# Antibody Fv design against a DUF503 protein

The target is a DUF503 domain-containing protein from Myxococcia.

Target sequence: MIVGACVVELHIEGAQSLKAKRGVIRSIVRRVRNEFNLAVSEIGGQDTWQYAALGLAAAGMDAATVRSVLERAGEFIEELHLARVLSADIEVVDLPHDERPWNPDGEEDEDED

Starting Fv, with heavy (H:) and light (L:) chains each numbered sequentially: VH: QVQLQESGPGLVKPSETLSLTCTVSGGSLNSGISAWGWIRQPPGKGLEWIGSIDSSGSTYYNPSLKSRVTISVDTSKNQFSLKMNSMTAADTAVYYCARIRQFHDFGTRTPRNQYVSYWGQGTLVTVSS VL: QSALTQPPSVSGAPGQRVAISCTGSSALIGDDNGVHWYQQLPRTAPKLLIYGNDIRASGVPDRFSGSQSGTSASLVITGLQPEDEADYFCQSFDSSLNTLVFGTGTKVTVL

Predicted structure:
Amino acid sequence: MIVGACVVELHIEGAQSLKAKRGVIRSIVRRVRNEFNLAVSEIGGQDTWQYAALGLAAAGMDAATVRSVLERAGEFIEELHLARVLSADIEVVDLPHDERPWNPDGEEDEDED
Amino acid sequence: QVQLQESGPGLVKPSETLSLTCTVSGGSLNSGISAWGWIRQPPGKGLEWIGSIDSSGSTYYNPSLKSRVTISVDTSKNQFSLKMNSMTAADTAVYYCARIRQFHDFGTRTPRNQYVSYWGQGTLVTVSS
Amino acid sequence: QSALTQPPSVSGAPGQRVAISCTGSSALIGDDNGVHWYQQLPRTAPKLLIYGNDIRASGVPDRFSGSQSGTSASLVITGLQPEDEADYFCQSFDSSLNTLVFGTGTKVTVL
């Protein structure tokens, strides 16, 4: 299993209160959730007027696809024109899983037959 | 929505310096997922990336051109520029300005997966005595 | 010198399928590198067609598709139409040199 995460840092120009900034952030999060099958959370900057950090996460079968979906989400956020993307840093990891049924009680190598 | 417009001379003498400017409209140079670059195409030939500058001011150049290329930004005019010294006939080409999307690895902050999201119309530069 | 190699030309009749290969070193095409594709109509600037191996840019018809396997990428046009006659370039990013590398280009001719 491939797991990807993206940290999107945002600058919200013209926000004159935390209430105004939080309204912009809620709109961005809702639009990303509507457009993408991604986990989305605000992970930082909750108490800062013109700054927020969003965490995006995805799972998939291959690294290139997972990375591309996160990149597309970062571009989508930029093109909303609600905030300026300061960065969209991505990490992708492989978490292996066993795809074969195996003898649950033993570790016999079936290939030696 | 973003538009890129090249400007500068269409004719340059051998050994002189080419100066081109790209004016950006419908967008800002300050995006953290964008770099701004120059790409050229000799007539009837392929594409060659010249170099890019990102929102942090970091510059990246094609190693084959690096010694004679400078890319700079004027944020007050929302413009970026190409300066290329020591022009020769081999440098005759259509020059494109470009918006390049770039993304970084989280831990190392290394750039990855750069692609050209938008191209200017191009300007022909002829090097002739 | 790092290079992405494409066939110089391919052709097909209207409605047919054509495929364009793009091959390079493992530094240019691999599991971590996306391959991008541009269409250049005659006497125009290139435009982004496919990015990240298989993601169509906005407004690109679904008859265009991309894929990557090993050190090779492919652009496929199904239902070939006269307006698809153009030059096509692949491109990748060499992260060790911080360079954009374009393919040699392929002319698609519609018969």

All structures and binding effects here are computational predictions, not experimental measurements.

## The heavy chain and the acidic helix

If the binder takes on H:R101Q/H:D105S, its engagement with the target will likely be severely impaired. In CDR-H3, H:R101 packs against the target's E75 and forms salt bridges to E75 and E79, while H:D105 pairs with the target's R67. The variant has no reliable pose. Both replacements are neutral, so lost charge pairing is a plausible cause, though their effects cannot be separated.

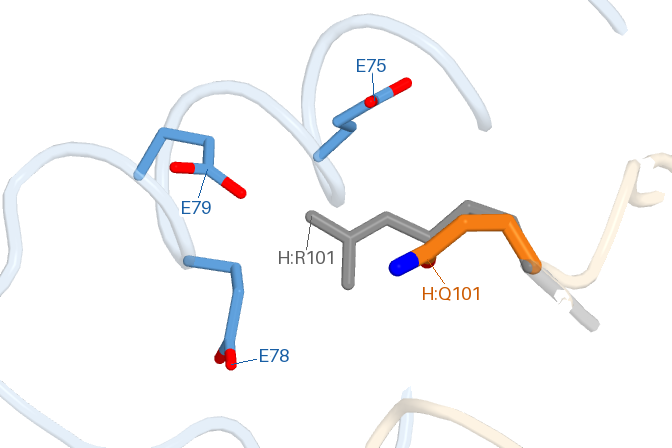
H:R101Q near target E75, E78 and E79, overlaid on the earlier pose, with the old side chain gray, the new one orange and target residues blue. Dashes in these pictures mark polar contacts in a single prediction; the text follows the consensus of the predictions, so the two can differ.

Looking at H:F103Y, the predicted binding verdict is unfavorable. The CDR-H3 phenylalanine packs against E71, A88 and I90, bridging the target's helix and strand. Tyrosine adds a hydrogen bond to the E71 backbone but loses I90, and H:Y115 loses its hydrogen bond to E75. The hydroxyl seems to cost more in fit than it returns.

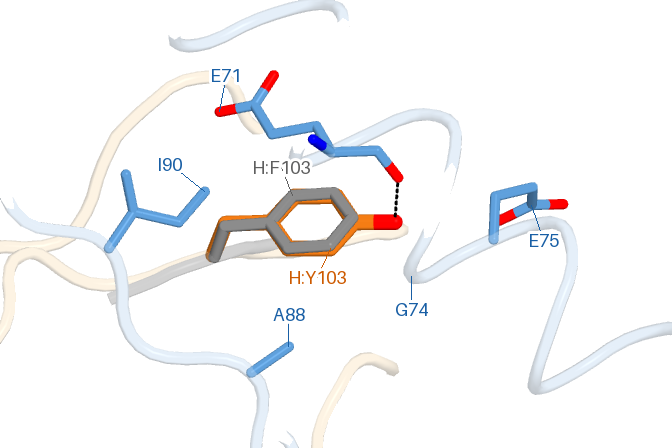
H:F103Y among target E71, G74, E75, A88 and I90.

With H:R99H/L:N53Y introduced, predicted affinity falls sharply. H:R99 in CDR-H3 forms a salt bridge with E79, whereas L:N53 in CDR-L2 only grazes A64. No dependable pose emerges. A shorter, mostly uncharged histidine would struggle to replace that arginine, but the bulky tyrosine may also contribute.

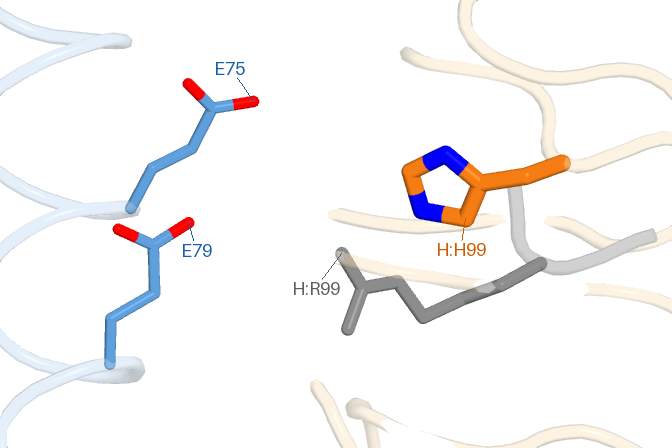
H:R99H beside target E75 and E79.

The expected consequence of H:I33K is much weaker binding. This CDR-H1 isoleucine packs against E78, and the lysine variant cannot be placed with confidence. Although a positive charge might seem suited to a glutamate, the position probably needs branched, nonpolar packing. The starting sequence remains the working design.

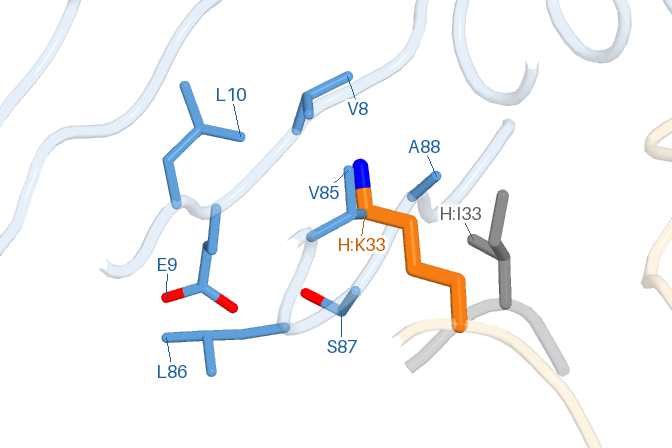
H:I33K overlaid on the earlier pose, with target V8, E9, L10 and V85 to A88.

## CDR-H3 and the light chain around R67

With H:D105E/L:D31P, the binder likely ranks above the working design, and both mutations are carried forward. H:E105 keeps the salt bridge to R67 with a longer side chain. In CDR-L1, L:D31 only brushed A63 and A64, while proline makes a backbone-to-backbone hydrogen bond with A64. H:N30 loses its backbone hydrogen bond to R84. Extra reach or a stiffer loop could explain the gain, but neither mutation is tested alone.

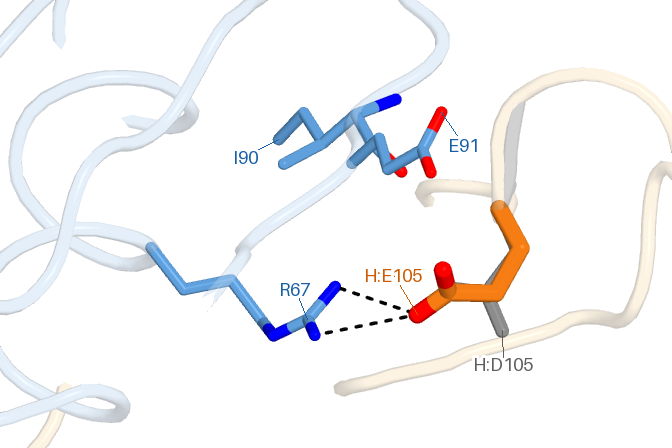
H:D105E with target R67, I90 and E91.

If the new working design takes on H:R101Q/H:E105S, its engagement will likely be greatly impaired. The charges that paired with E75, E79 and R67 are removed again, and again there is no reliable pose. L:P31 apparently cannot compensate.

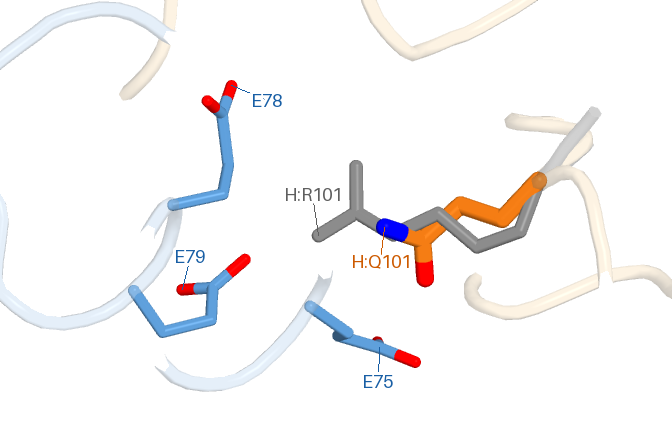
H:R101Q overlaid on the earlier pose, near target E75, E78 and E79.

For H:F103Y/H:F106T, the computed verdict is strongly unfavorable. H:F103 packs on E71 and A88 at this stage. H:F106, also in CDR-H3, lies against V7 and D89 and makes a backbone hydrogen bond with I90. The variant gives no trustworthy pose. Tyrosine alone was costly earlier, and a small, polar threonine probably compounds this by removing nonpolar cover from the strands.

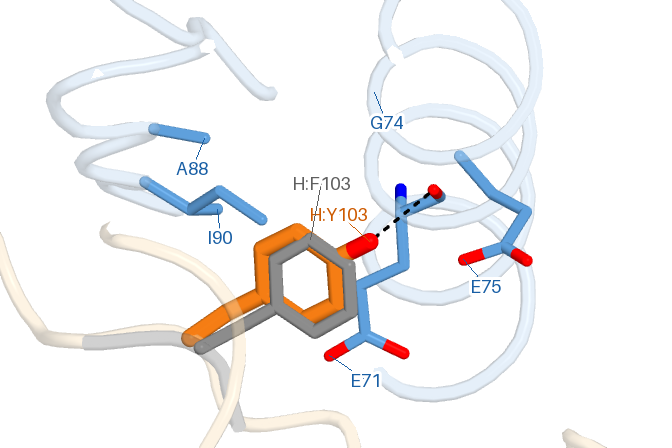
H:F103Y with target E71, G74, E75, A88 and I90.

## The light-chain loops along the helix

With L:D32E/L:G52N introduced, predicted affinity rises, and both mutations join the working design. In CDR-L2, L:G52 by now makes only marginal contact with S68. Asparagine packs against S68 and hydrogen-bonds to it and to E71, as suits a small amide facing polar residues. In CDR-L1, L:D32 grazed A63 and R67, and the glutamate has no stable contact in this model. H:F103 also trades packing on A88 for E75. The new hydrogen bonds are the most visible explanation, though the asparagine's effect is not isolated.

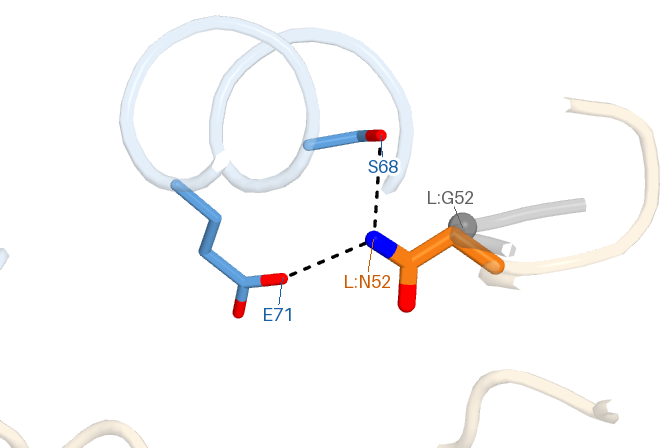
L:G52N beside target S68 and E71.

The predicted consequence of L:I55V is stronger binding, so valine is kept. This CDR-L2 position packs against R72 both before and after the mutation. The smaller side chain may fit more comfortably, but the contacts do not explain the gain.

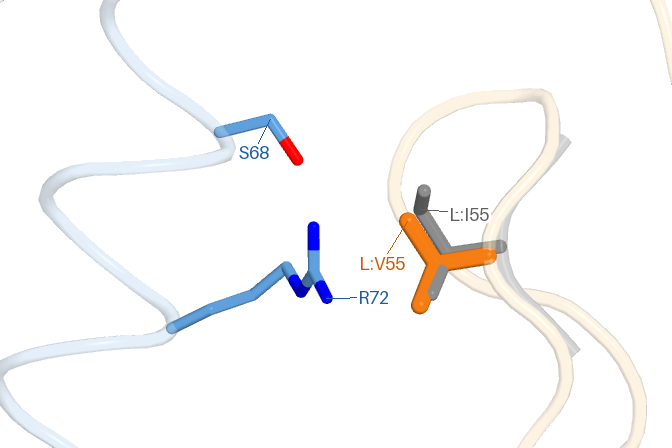
L:I55V near target S68 and R72.

## The heavy chain on the strands

With H:G32V/H:F106L, the binder likely ranks far below the working design. H:G32 in CDR-H1 makes a backbone-to-backbone hydrogen bond with V85, which valine replaces with packing on V85, L86 and S87. Leucine retains the contacts of H:F106 with V7, D89 and I90, including the backbone bond, and adds E91. Elsewhere, H:R101 gains a salt bridge to E78 and H:N30 loses its packing on R84. Touching more of the target does not ensure a better fit.

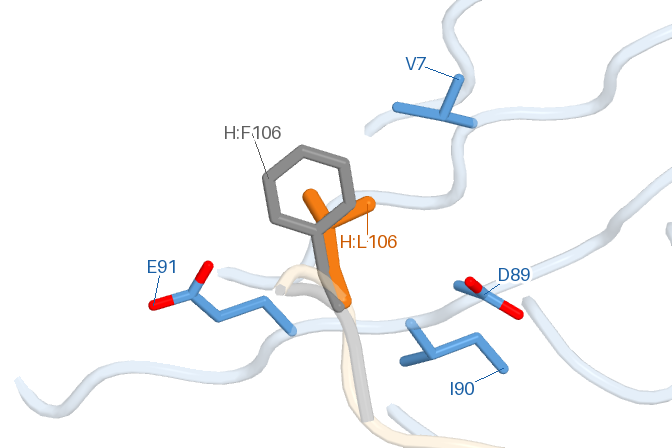
H:F106L against target V7, D89, I90 and E91.

If the binder takes on H:G32V alone, its engagement will likely be impaired, though less severely. The same exchange at V85 recurs, as do the changes at H:R101 and H:N30. Glycine probably lets the loop approach closely enough for backbone pairing, which a branched side chain obstructs. The milder loss suggests that H:F106L added a cost in the previous variant.

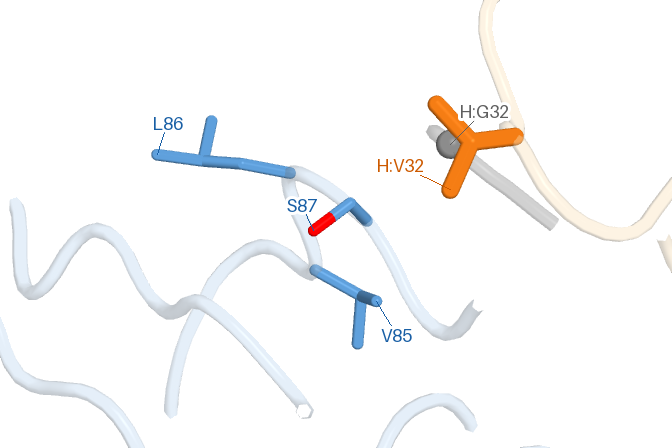
H:G32V against target V85, L86 and S87.

## CDR-L1 near A64, and CDR-H1 near V85

Looking at L:N33T, the predicted verdict is neutral. This CDR-L1 asparagine has no lasting target contact. Threonine just reaches A64, and the neighboring L:E32 gains packing on A63. These peripheral contacts appear to matter little, and the mutation is not kept.

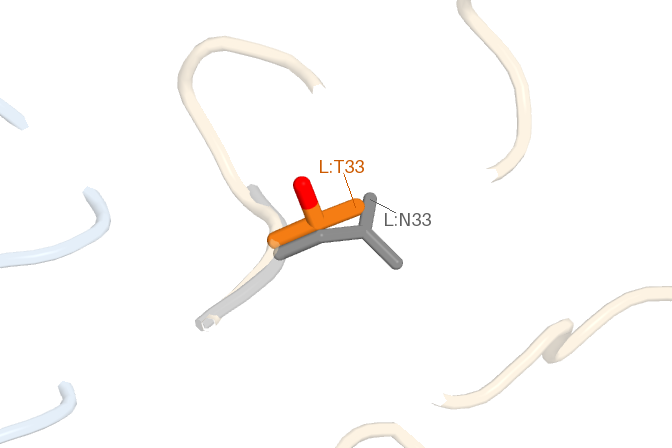
L:N33T, with no target residue close enough to be drawn.

With L:G34N introduced, computed affinity holds about steady. The CDR-L1 glycine has no persistent contact, and asparagine only skims A64, while L:P31 loses its backbone bond to that residue. That bond may therefore be dispensable here. The working design is unchanged.

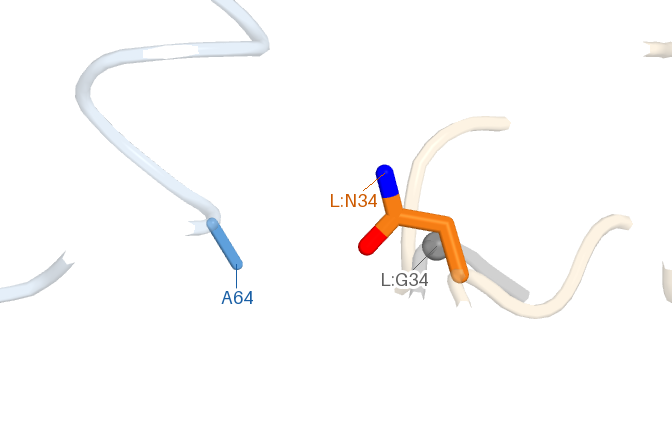
L:G34N near target A64.

The modelled consequence of H:G32V/L:N33T is far weaker binding. Valine again swaps the V85 backbone bond for packing on V85 to S87, and threonine brushes A64. H:R101 gains E78, and H:F103 shifts from E75 to A88 and I90. H:N30 and H:R109 lose their packing on R84 and D89, respectively. The threonine, neutral alone, offers no rescue.

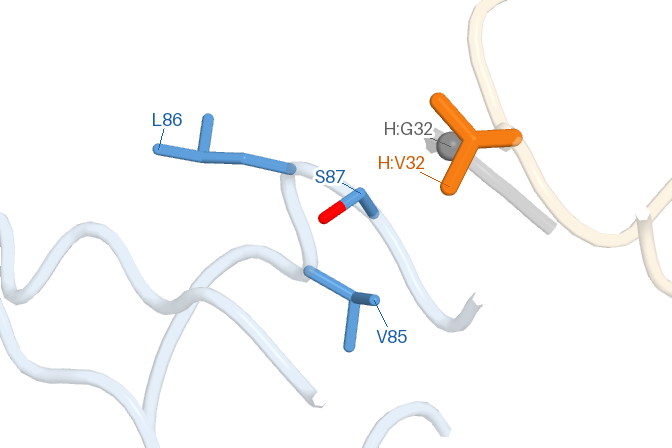
H:G32V with target V85, L86 and S87, in the variant carrying L:N33T.

With H:G32V/L:G34N, the binder likely ranks far below the working design. Valine packs on V85 to S87 without the backbone bond, and asparagine barely reaches A64. Once more, H:R101 gains E78 and H:N30 loses R84. The contacts do not explain why this pair fares worse than valine alone. Since even neutral partners deepen the loss, the earlier case against H:F106L is only tentative.

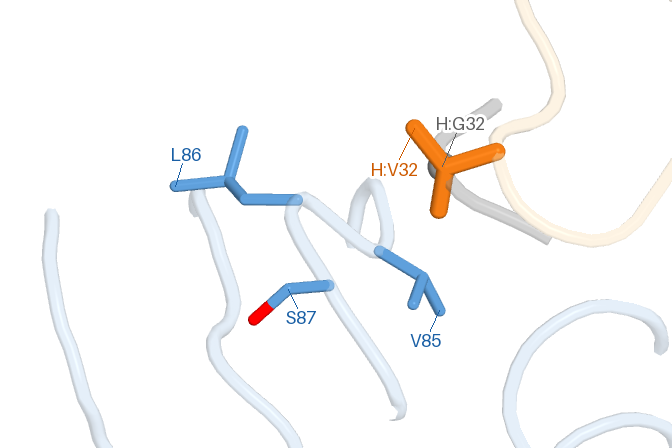
H:G32V with target V85, L86 and S87, in the variant carrying L:G34N.

## What the target asks of a binder

The best design carries H:D105E/L:D31P/L:D32E/L:G52N/L:I55V. It is predicted to bind far better than the start, with a confidently modelled interface in which L:E32 also forms a salt bridge to R67.

Final sequence: VH: QVQLQESGPGLVKPSETLSLTCTVSGGSLNSGISAWGWIRQPPGKGLEWIGSIDSSGSTYYNPSLKSRVTISVDTSKNQFSLKMNSMTAADTAVYYCARIRQFHEFGTRTPRNQYVSYWGQGTLVTVSS VL: QSALTQPPSVSGAPGQRVAISCTGSSALIGPENGVHWYQQLPRTAPKLLIYNNDVRASGVPDRFSGSQSGTSASLVITGLQPEDEADYFCQSFDSSLNTLVFGTGTKVTVL

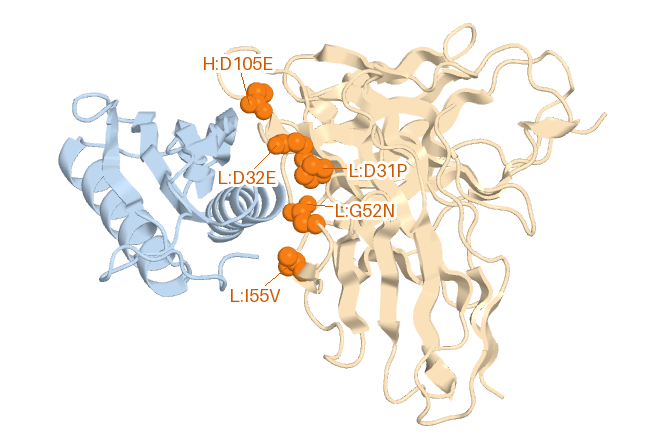
The final complex, with the target pale blue, the binder pale orange and the side chains that differ from the start as orange spheres.

Along the target's helix, the predictions favor matched charges: arginines at H:99 and H:101 for E79 and E75, and an acidic residue at H:105 for R67. The best design adds glutamate at L:32, proline at L:31 beside A64 and asparagine at L:52 for S68 and E71, each introduced as part of a pair. Valine is preferred to isoleucine at L:55 against R72, while L:33 and L:34 tolerate the single mutations tried.

Nonpolar packing and backbone pairing appear to carry the rest. The models favor isoleucine at H:33 against E78, phenylalanine at H:103 against E71 and E75, and glycine at H:32 for pairing with V85. Phenylalanine remains the safest choice at H:106, over V7, D89 and I90. The predictions argue against neutralizing the CDR-H3 salt bridges, placing lysine at H:33, adding a hydroxyl at H:103, or trading the V85 backbone bond for side-chain bulk.